# Fitting a nanobody to a mixed oily and acidic surface

Greasy side chains gain from being buried, while charged ones pay for losing water unless they find a partner. A binder faces both demands at this site, where isoleucines, a leucine and a tyrosine lie among glutamates, spread over helices, strands and loops. The target is a cytoplasmic protein from a Porticoccaceae bacterium, possibly just one domain of it.

Target sequence: MIKIPIESLDRSIIFSIIEEFVLREGTDYGAYEVNFQSKIDEIYRKLESDEYSISYDESTESCTIIANVSLDKYCN

Starting nanobody (VHH): DVQLVESGGGVVQPGGSLRLSCVASGYTSSIFPIGWYRQAPGKEREKVAHIYWDGSTRYADSAKGRFTISRDESKNTVYLQMNSLRPEDTAAYYCRAFSLLTNGHYWGQGTLVTVSS

Structure prediction before any mutation:
């Protein structure tokens, strides 16, 4: 896992990554779509507070959003 | 939404050098890792070298010490300097980029490198 520092990304790019992640991971949001924007905002706040990271996984060759406590476990 | 165009391939004698270029266009502000793969006739496509957004690099064992990957951020161009070329380096060389925006990979059309006397 390689952490991508969000300070180098445009805000619009960060929101696009969050939206794609939420849609990919939350297939039931159609039934709870009023919470879609709230989930995006929550993830953005956690990225700002360094609780979450945008990371590239070399083994899957893809990016994801992961909690930093989990990232530390994988980086050891 | 990302296009990659390779150039710099050709025919070279053993021990010679070539510099490959990969020019990225379209949405390029977050394309990484970006690098090179190659495929010799009858063989599987293999990694050669990659560069990450922070400048860190990864090389296949077969390339280490002979090939150097570099990036010109102002031109959205990635280079592969290939030195001490051998006949086994003969392959089609492909540029590959990962787009953070689409979480997807993009390939160029390839450039042919032939090392023969």
């Amino acid at each position: 896992m390689i952490k991508i520092p969000i300070e180098s990304l445009d805000r619009s790019i960060i929101f696009s990554i969050i939206e794609e992640f939420v849609l990919r991971e939350g297939t039931d949001y159609g039934a709870y779509e009023v919470n879609f924007q709230s989930k995006i905002d929550e993830i953005y706040r956690k990225l700002e507070s360094d609780e979450y990271s945008i990371s590239y996984d070399e083994s899957t060759e893809s990016c994801t959003i992961i909690a930093n406590v989990s990232l530390d476990k994988y980086c050891n | 939404d990302v296009q990659l165009v390779e150039s710099g391939g050709g025919v070279v004698q053993p021990g010679g050098s070539l510099r490959l270029s990969c020019v990225a266009s379209g949405y390029t502000s977050s394309i990484f890792p970006i690098g090179w793969y190659r495929q010799a006739p009858g063989k599987e496509r293999e990694k050669v070298a990659h560069i990450y957004w922070d400048g860190s690099t990864r090389y296949a064992d077969s390339a280490k010490g002979r090939f150097t990957i570099s990036r010109d951020e102002s031109k959205n161009t990635v280079y592969l300097q290939m030195n001490s070329l051998r006949p086994e380096d003969t392959a089609a060389y492909y540029c590959r980029a990962f787009s953070l925006l689409t979480n997807g990979h993009y390939w160029g059309q390839g450039t042919l490198v032939t090392v023969s006397s």

Residues are numbered sequentially along each chain, without an antibody numbering scheme. Every mutation is in the binder, and each variant is built on and compared with the best design so far. All structures and effects come from comparing computed models, and none is measured.

## 1. Leu101Thr

What happens when a CDR3 leucine becomes a smaller, partly polar threonine? Leu101Thr is predicted to strengthen binding. The leucine only grazes the target's Ser16, whereas threonine settles against it, and the binder's Asn103 gains contact with the target's Glu20. A shorter side chain may let the loop sit closer to this helix. The mutation is carried forward.

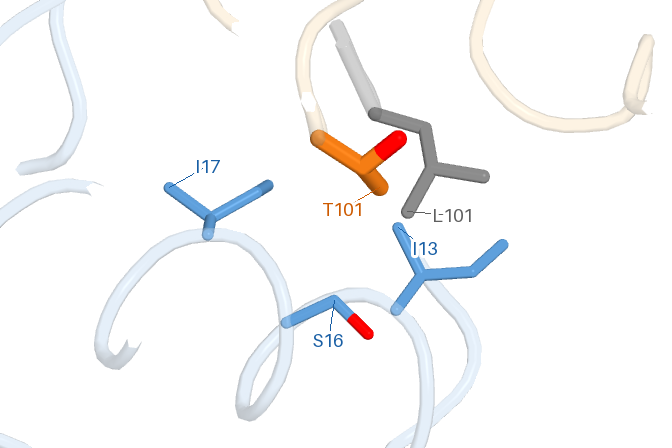
Leu101Thr beside the target's Ile13, Ser16 and Ile17, with the old side chain gray, the new one orange and target residues blue. In every panel, a dashed line is a polar contact in that particular model; the text counts only contacts that most of the models share.

## 2. Ser29Gly/Tyr52Ile

How does the binder respond to Ser29Gly in CDR1 together with Tyr52Ile in CDR2? Predicted affinity is lower, and the model cannot place the variant reliably. Ser29 hardly reaches the target's Ile13, but Tyr52 lies against the target's Ile2, Tyr56 and Glu58 and hydrogen-bonds to that glutamate. Isoleucine cannot supply this bond, a plausible cause, although glycine may also loosen CDR1.

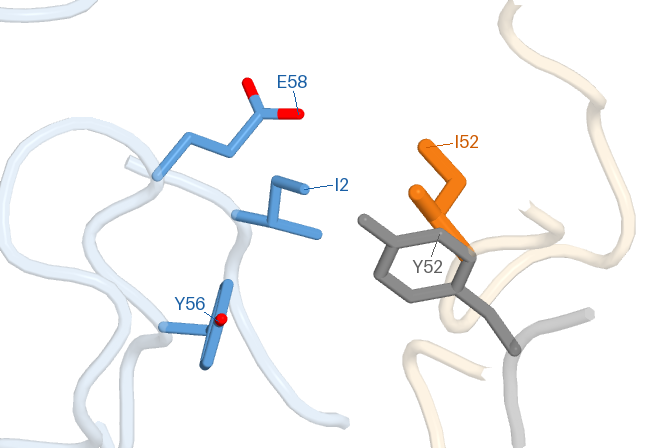
Tyr52Ile with the target's Ile2, Tyr56 and Glu58.

## 3. Asn103Val

Does valine suit the place of an asparagine in CDR3? Asn103Val is predicted to weaken binding. Asn103 touches the target's Glu20 and Cys63 and hydrogen-bonds to the Cys63 backbone. Valine is similar in size but has no polar group, which may explain why no dependable binding geometry emerges.

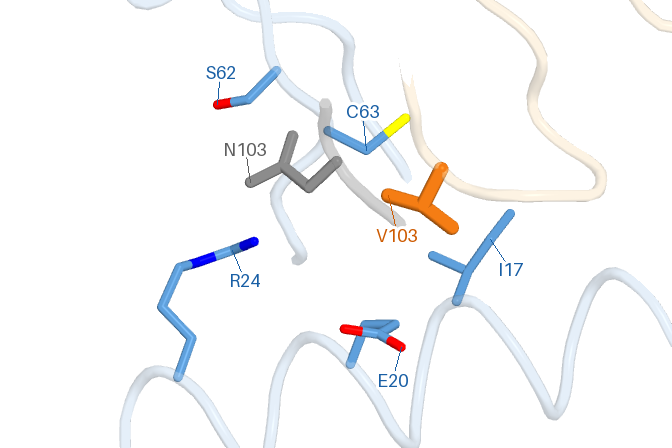
Asn103Val with the target's Glu20, Ser62 and Cys63.

## 4. Tyr27Ile

What does exchanging a CDR1 ring for a branched chain do? Tyr27Ile leaves predicted affinity about the same. Both residues merely brush the target's Ile13, suggesting that little depends on this position. The binder's Asn103 loses some contact with the target's Cys63, at no evident cost. Tyrosine stays.

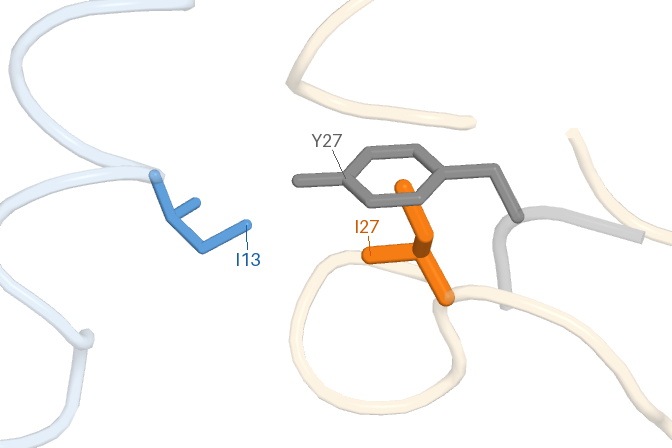
Tyr27Ile near the target's Ile13.

## 5. Trp53Ile/Thr102Gly

What if Trp53Ile in CDR2 is paired with Thr102Gly in CDR3? The pair is predicted to weaken binding, and the variant's position on the target is uncertain. Trp53 rests on the target's Ile4 and Pro5, while Thr102 only skims its Glu20. Isoleucine might fit poorly, or glycine might make CDR3 too flexible; the two effects cannot be separated.

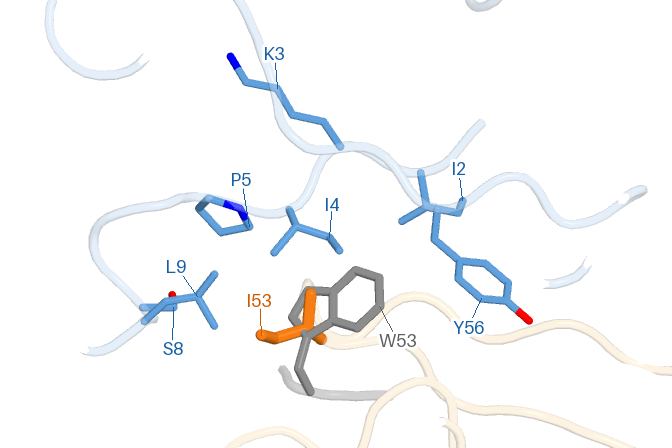
Trp53Ile with the target's Ile4, Pro5, Ser8 and Leu9.

## 6. Asn103Ser

Is a small polar residue a match for the CDR3 asparagine? With Asn103Ser, predicted affinity falls and the modelled complex is unreliable. Serine can form hydrogen bonds, but it may be too short to reach the target's Cys63 backbone while touching Glu20. Taken with the valine result, this suggests that both length and polarity matter.

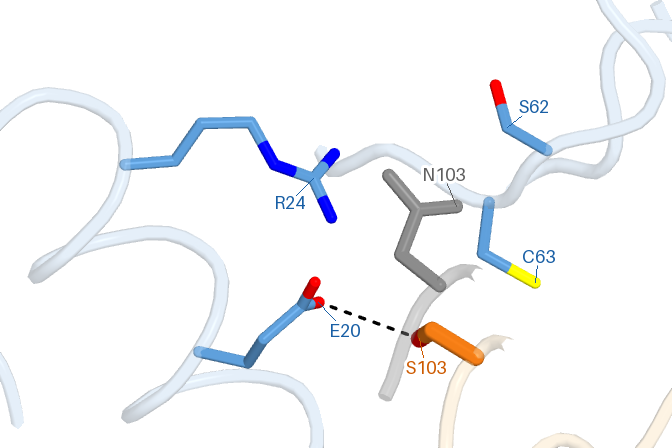
Asn103Ser with the target's Glu20, Arg24, Ser62 and Cys63.

## 7. Phe98Asp

How does an acid fare in place of a CDR3 phenylalanine? Phe98Asp is predicted to weaken binding greatly, with no trustworthy placement of the binder. The ring covers the target's strand residues Tyr56, Ser62 and Cys63. Aspartate gives up that broad nonpolar surface and brings a negative charge near the target's Glu61, both probably unfavorable.

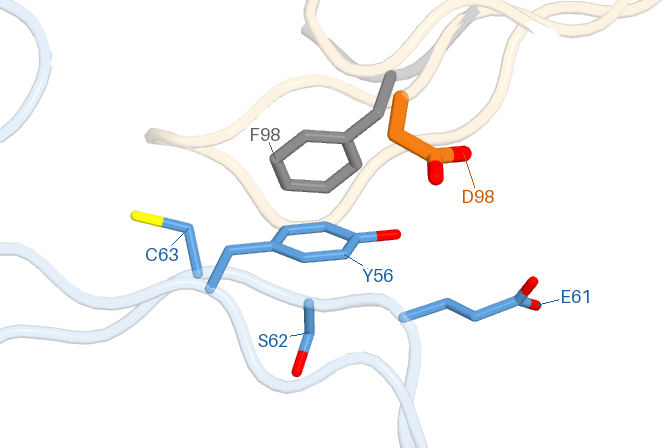
Phe98Asp laid onto the earlier design's pose, with the target's Tyr56, Glu61, Ser62 and Cys63.

## 8. Arg96Ala/Phe98Leu

What follows from making two CDR3 side chains smaller at once? Predicted affinity is lower for Arg96Ala/Phe98Leu, and the model is unsure how the chains meet. Alanine cannot keep Arg96's salt bridge to the target's Glu61, and leucine offers less surface than phenylalanine to the target's Tyr56, Ser62 and Cys63. Either loss could be responsible.

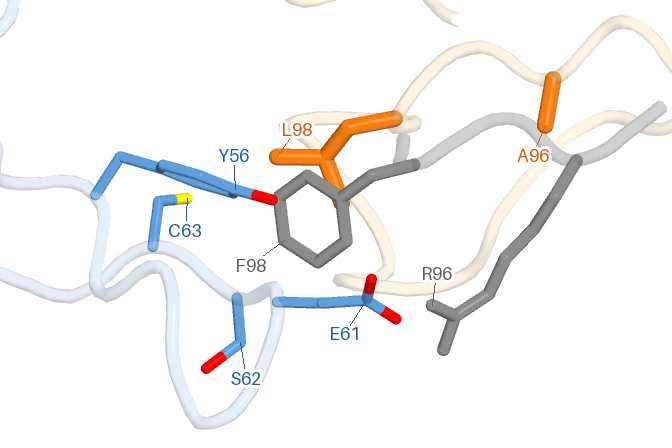
Arg96Ala/Phe98Leu with the target's Tyr56, Glu61, Ser62 and Cys63.

## 9. Arg96Ile/Asn103Ser

Where does combining Arg96Ile with Asn103Ser lead? This variant is predicted to weaken binding and lacks a reliable structure. It removes the arginine's salt bridge to the target's Glu61 and the amide that probably holds the target's Cys63 backbone. Since Asn103Ser is unfavorable alone, the arginine's share remains unknown.

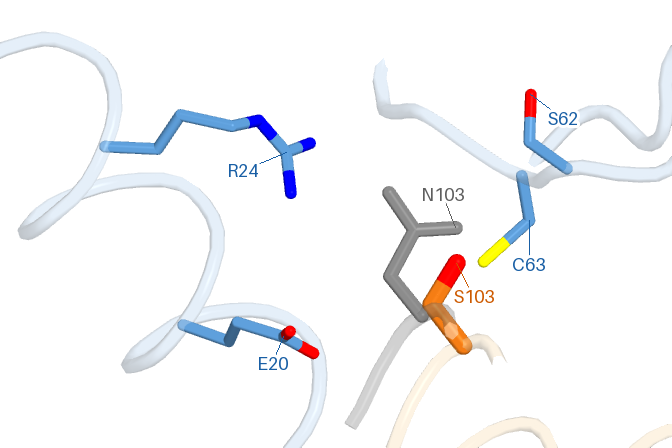
Asn103Ser with the target's Glu20, Ser62 and Cys63.

## 10. Pro33Ile

What happens when a CDR1 proline gives way to isoleucine? Predicted affinity is higher with Pro33Ile. Both residues lean on the target's Tyr56, but the neighboring binder residue Phe32 now engages the target's Ile4 and Tyr56. Meanwhile, the binder's Tyr52 loses its packing against Tyr56 and Glu58, and its Leu100 leaves Ile4. Releasing proline's backbone constraint may let CDR1 cover this hydrophobic patch better. The mutation is kept.

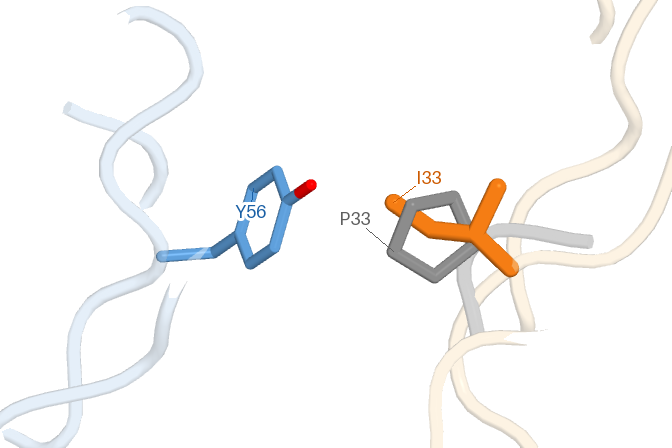
Pro33Ile beside the target's Tyr56.

## 11. Phe32Tyr/Trp53Met

How do Phe32Tyr in CDR1 and Trp53Met in CDR2 act together? They are predicted to strengthen binding greatly. Tyrosine keeps the phenylalanine's contacts with the target's Ile4 and Tyr56 and adds a hydroxyl. Methionine trades the tryptophan's contact with the target's Pro5 for one with Leu9, perhaps because a flexible, unbranched chain reaches where a rigid ring cannot. Neither mutation can be credited alone, and both join the best design so far.

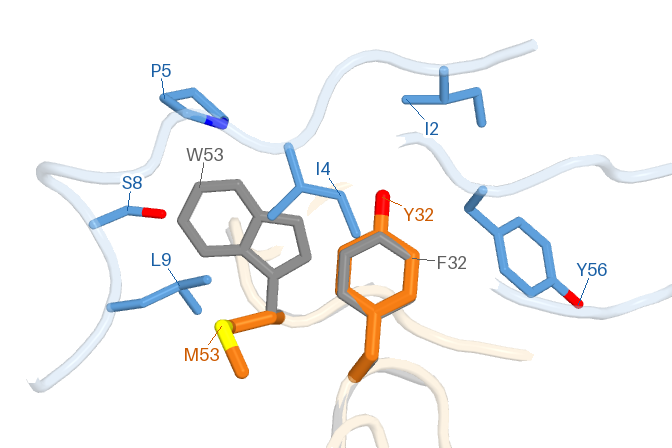
Phe32Tyr/Trp53Met with the target's Ile4, Pro5, Leu9 and Tyr56.

## 12. Phe98Leu

What does leucine do at position 98 when the binder's Arg96 is left intact? Phe98Leu is predicted to weaken binding sharply. Leucine still touches the target's Tyr56 but loses Ser62 and Cys63. New contacts from the binder's Tyr52 to Tyr56 and its Asn103 to Ser62 do not compensate. Hydrophobicity alone seems insufficient, and the ring's breadth probably matters.

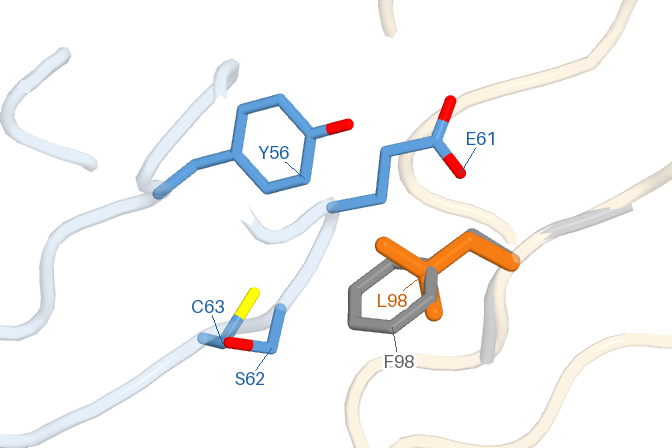
Phe98Leu with the target's Tyr56, Ser62 and Cys63.

## 13. Tyr32Arg

Does a positive charge in CDR1 suit this acidic target? Predicted affinity is far lower with Tyr32Arg, and the binder's placement becomes doubtful. Tyr32 sits against the target's Ile4 and Tyr56, a largely nonpolar spot. Arginine would probably bury a charge there without a partner, whereas phenylalanine and tyrosine both provide an uncharged ring.

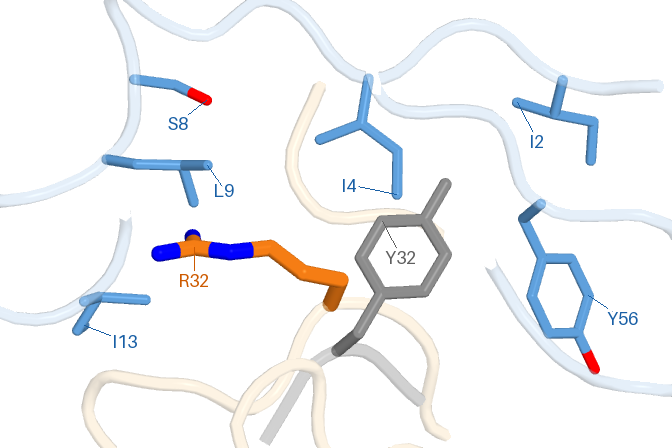
Tyr32Arg with the target's Ile4, Leu9 and Tyr56.

## 14. Arg96Tyr/Asn103Arg

What if the CDR3 arginine is effectively relocated, through Arg96Tyr/Asn103Arg? The result is a large drop in predicted affinity, with no convincing model of the complex. Tyrosine cannot form the salt bridge to the target's Glu61. Arginine at 103 might pair with the target's Glu20, but it lies near the target's Arg24 and is probably too long to copy asparagine's bond to Cys63. Either mutation could contribute.

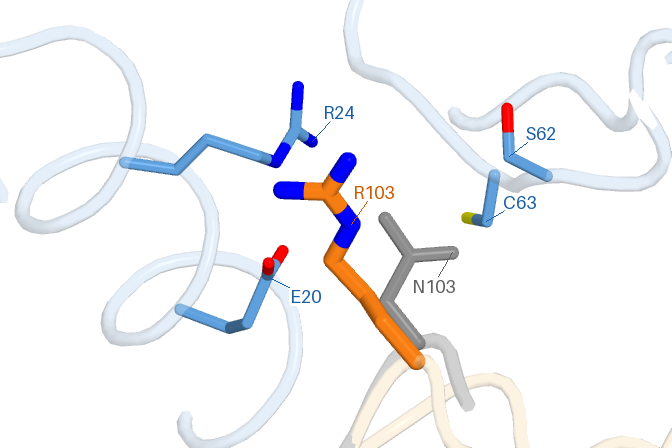
Asn103Arg laid onto the earlier design's pose, with the target's Glu20, Arg24 and Cys63.

## 15. Ser30Ala

What is the effect of removing a hydroxyl from CDR1? Ser30Ala makes essentially no difference to predicted binding. Serine and alanine each make only glancing contact with the target's Ile13, so the hydroxyl appears to contribute little. The design retains serine.

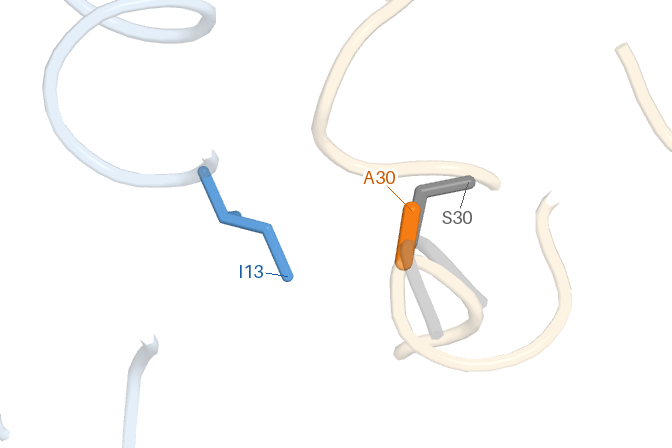
Ser30Ala near the target's Ile13.

## 16. Phe98Gly

How does the binder behave with no side chain at position 98? Phe98Gly lowers predicted affinity by a large margin, and the model finds no dependable arrangement. Glycine leaves nothing to cover the target's Tyr56, Ser62 and Cys63, and may loosen CDR3. Like aspartate and leucine, it presumably cannot fill the space the ring occupies.

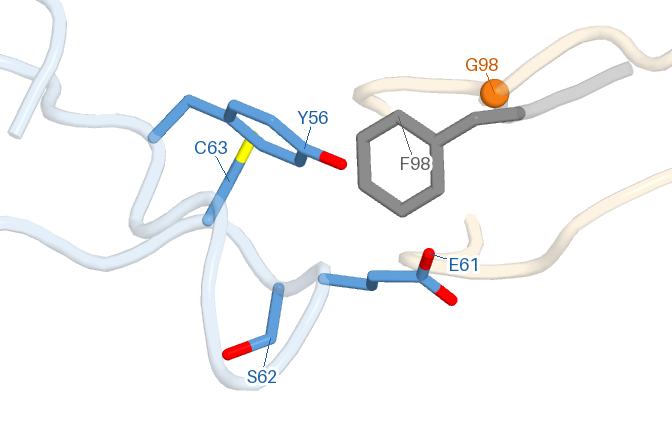
Phe98Gly with the target's Tyr56, Ser62 and Cys63.

## What this target wants from a binder

The best design overall is variant 11, carrying Phe32Tyr/Pro33Ile/Trp53Met/Leu101Thr. Its predicted affinity is far higher than the starting nanobody's, and its interface is modelled with confidence.

Final sequence: DVQLVESGGGVVQPGGSLRLSCVASGYTSSIYIIGWYRQAPGKEREKVAHIYMDGSTRYADSAKGRFTISRDESKNTVYLQMNSLRPEDTAAYYCRAFSLTTNGHYWGQGTLVTVSS

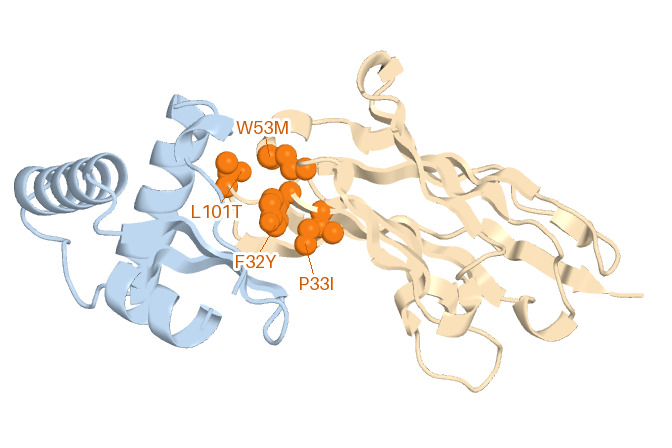
The whole final complex, with the target pale blue, the binder pale orange and side chains that differ from the start as orange spheres.

The predictions favor shaped, uncharged cover for the target's hydrophobic surface. That means phenylalanine at binder position 98 over Tyr56, Ser62 and Cys63, an aromatic ring at 32 against Ile4 and Tyr56, and isoleucine at 33 against Tyr56. Methionine at 53 reaches Leu9, though its benefit is seen only alongside Tyr32. Along the target's helix, the binder's Leu100 meets Ile13 and Ile17, and compact Thr101 meets Ile13 and Ser16.

The favored design also gives the target's polar groups specific partners. The binder's Asn103 bonds to the Cys63 backbone, and its Tyr52 to Glu58. The target's Glu61 takes salt bridges from the binder's Lys47 and Arg96, a hydrogen bond from Tyr37 and a backbone hydrogen bond from His105. Of these binder residues, only Asn103 is tested alone.

The predictions argue against shrinking or charging position 98, placing arginine at 32, or swapping Asn103 for valine or serine. Replacing Tyr52 or Arg96 looks risky, although that evidence comes only from paired mutations. Positions 27 and 30 appear indifferent to the substitutions tried.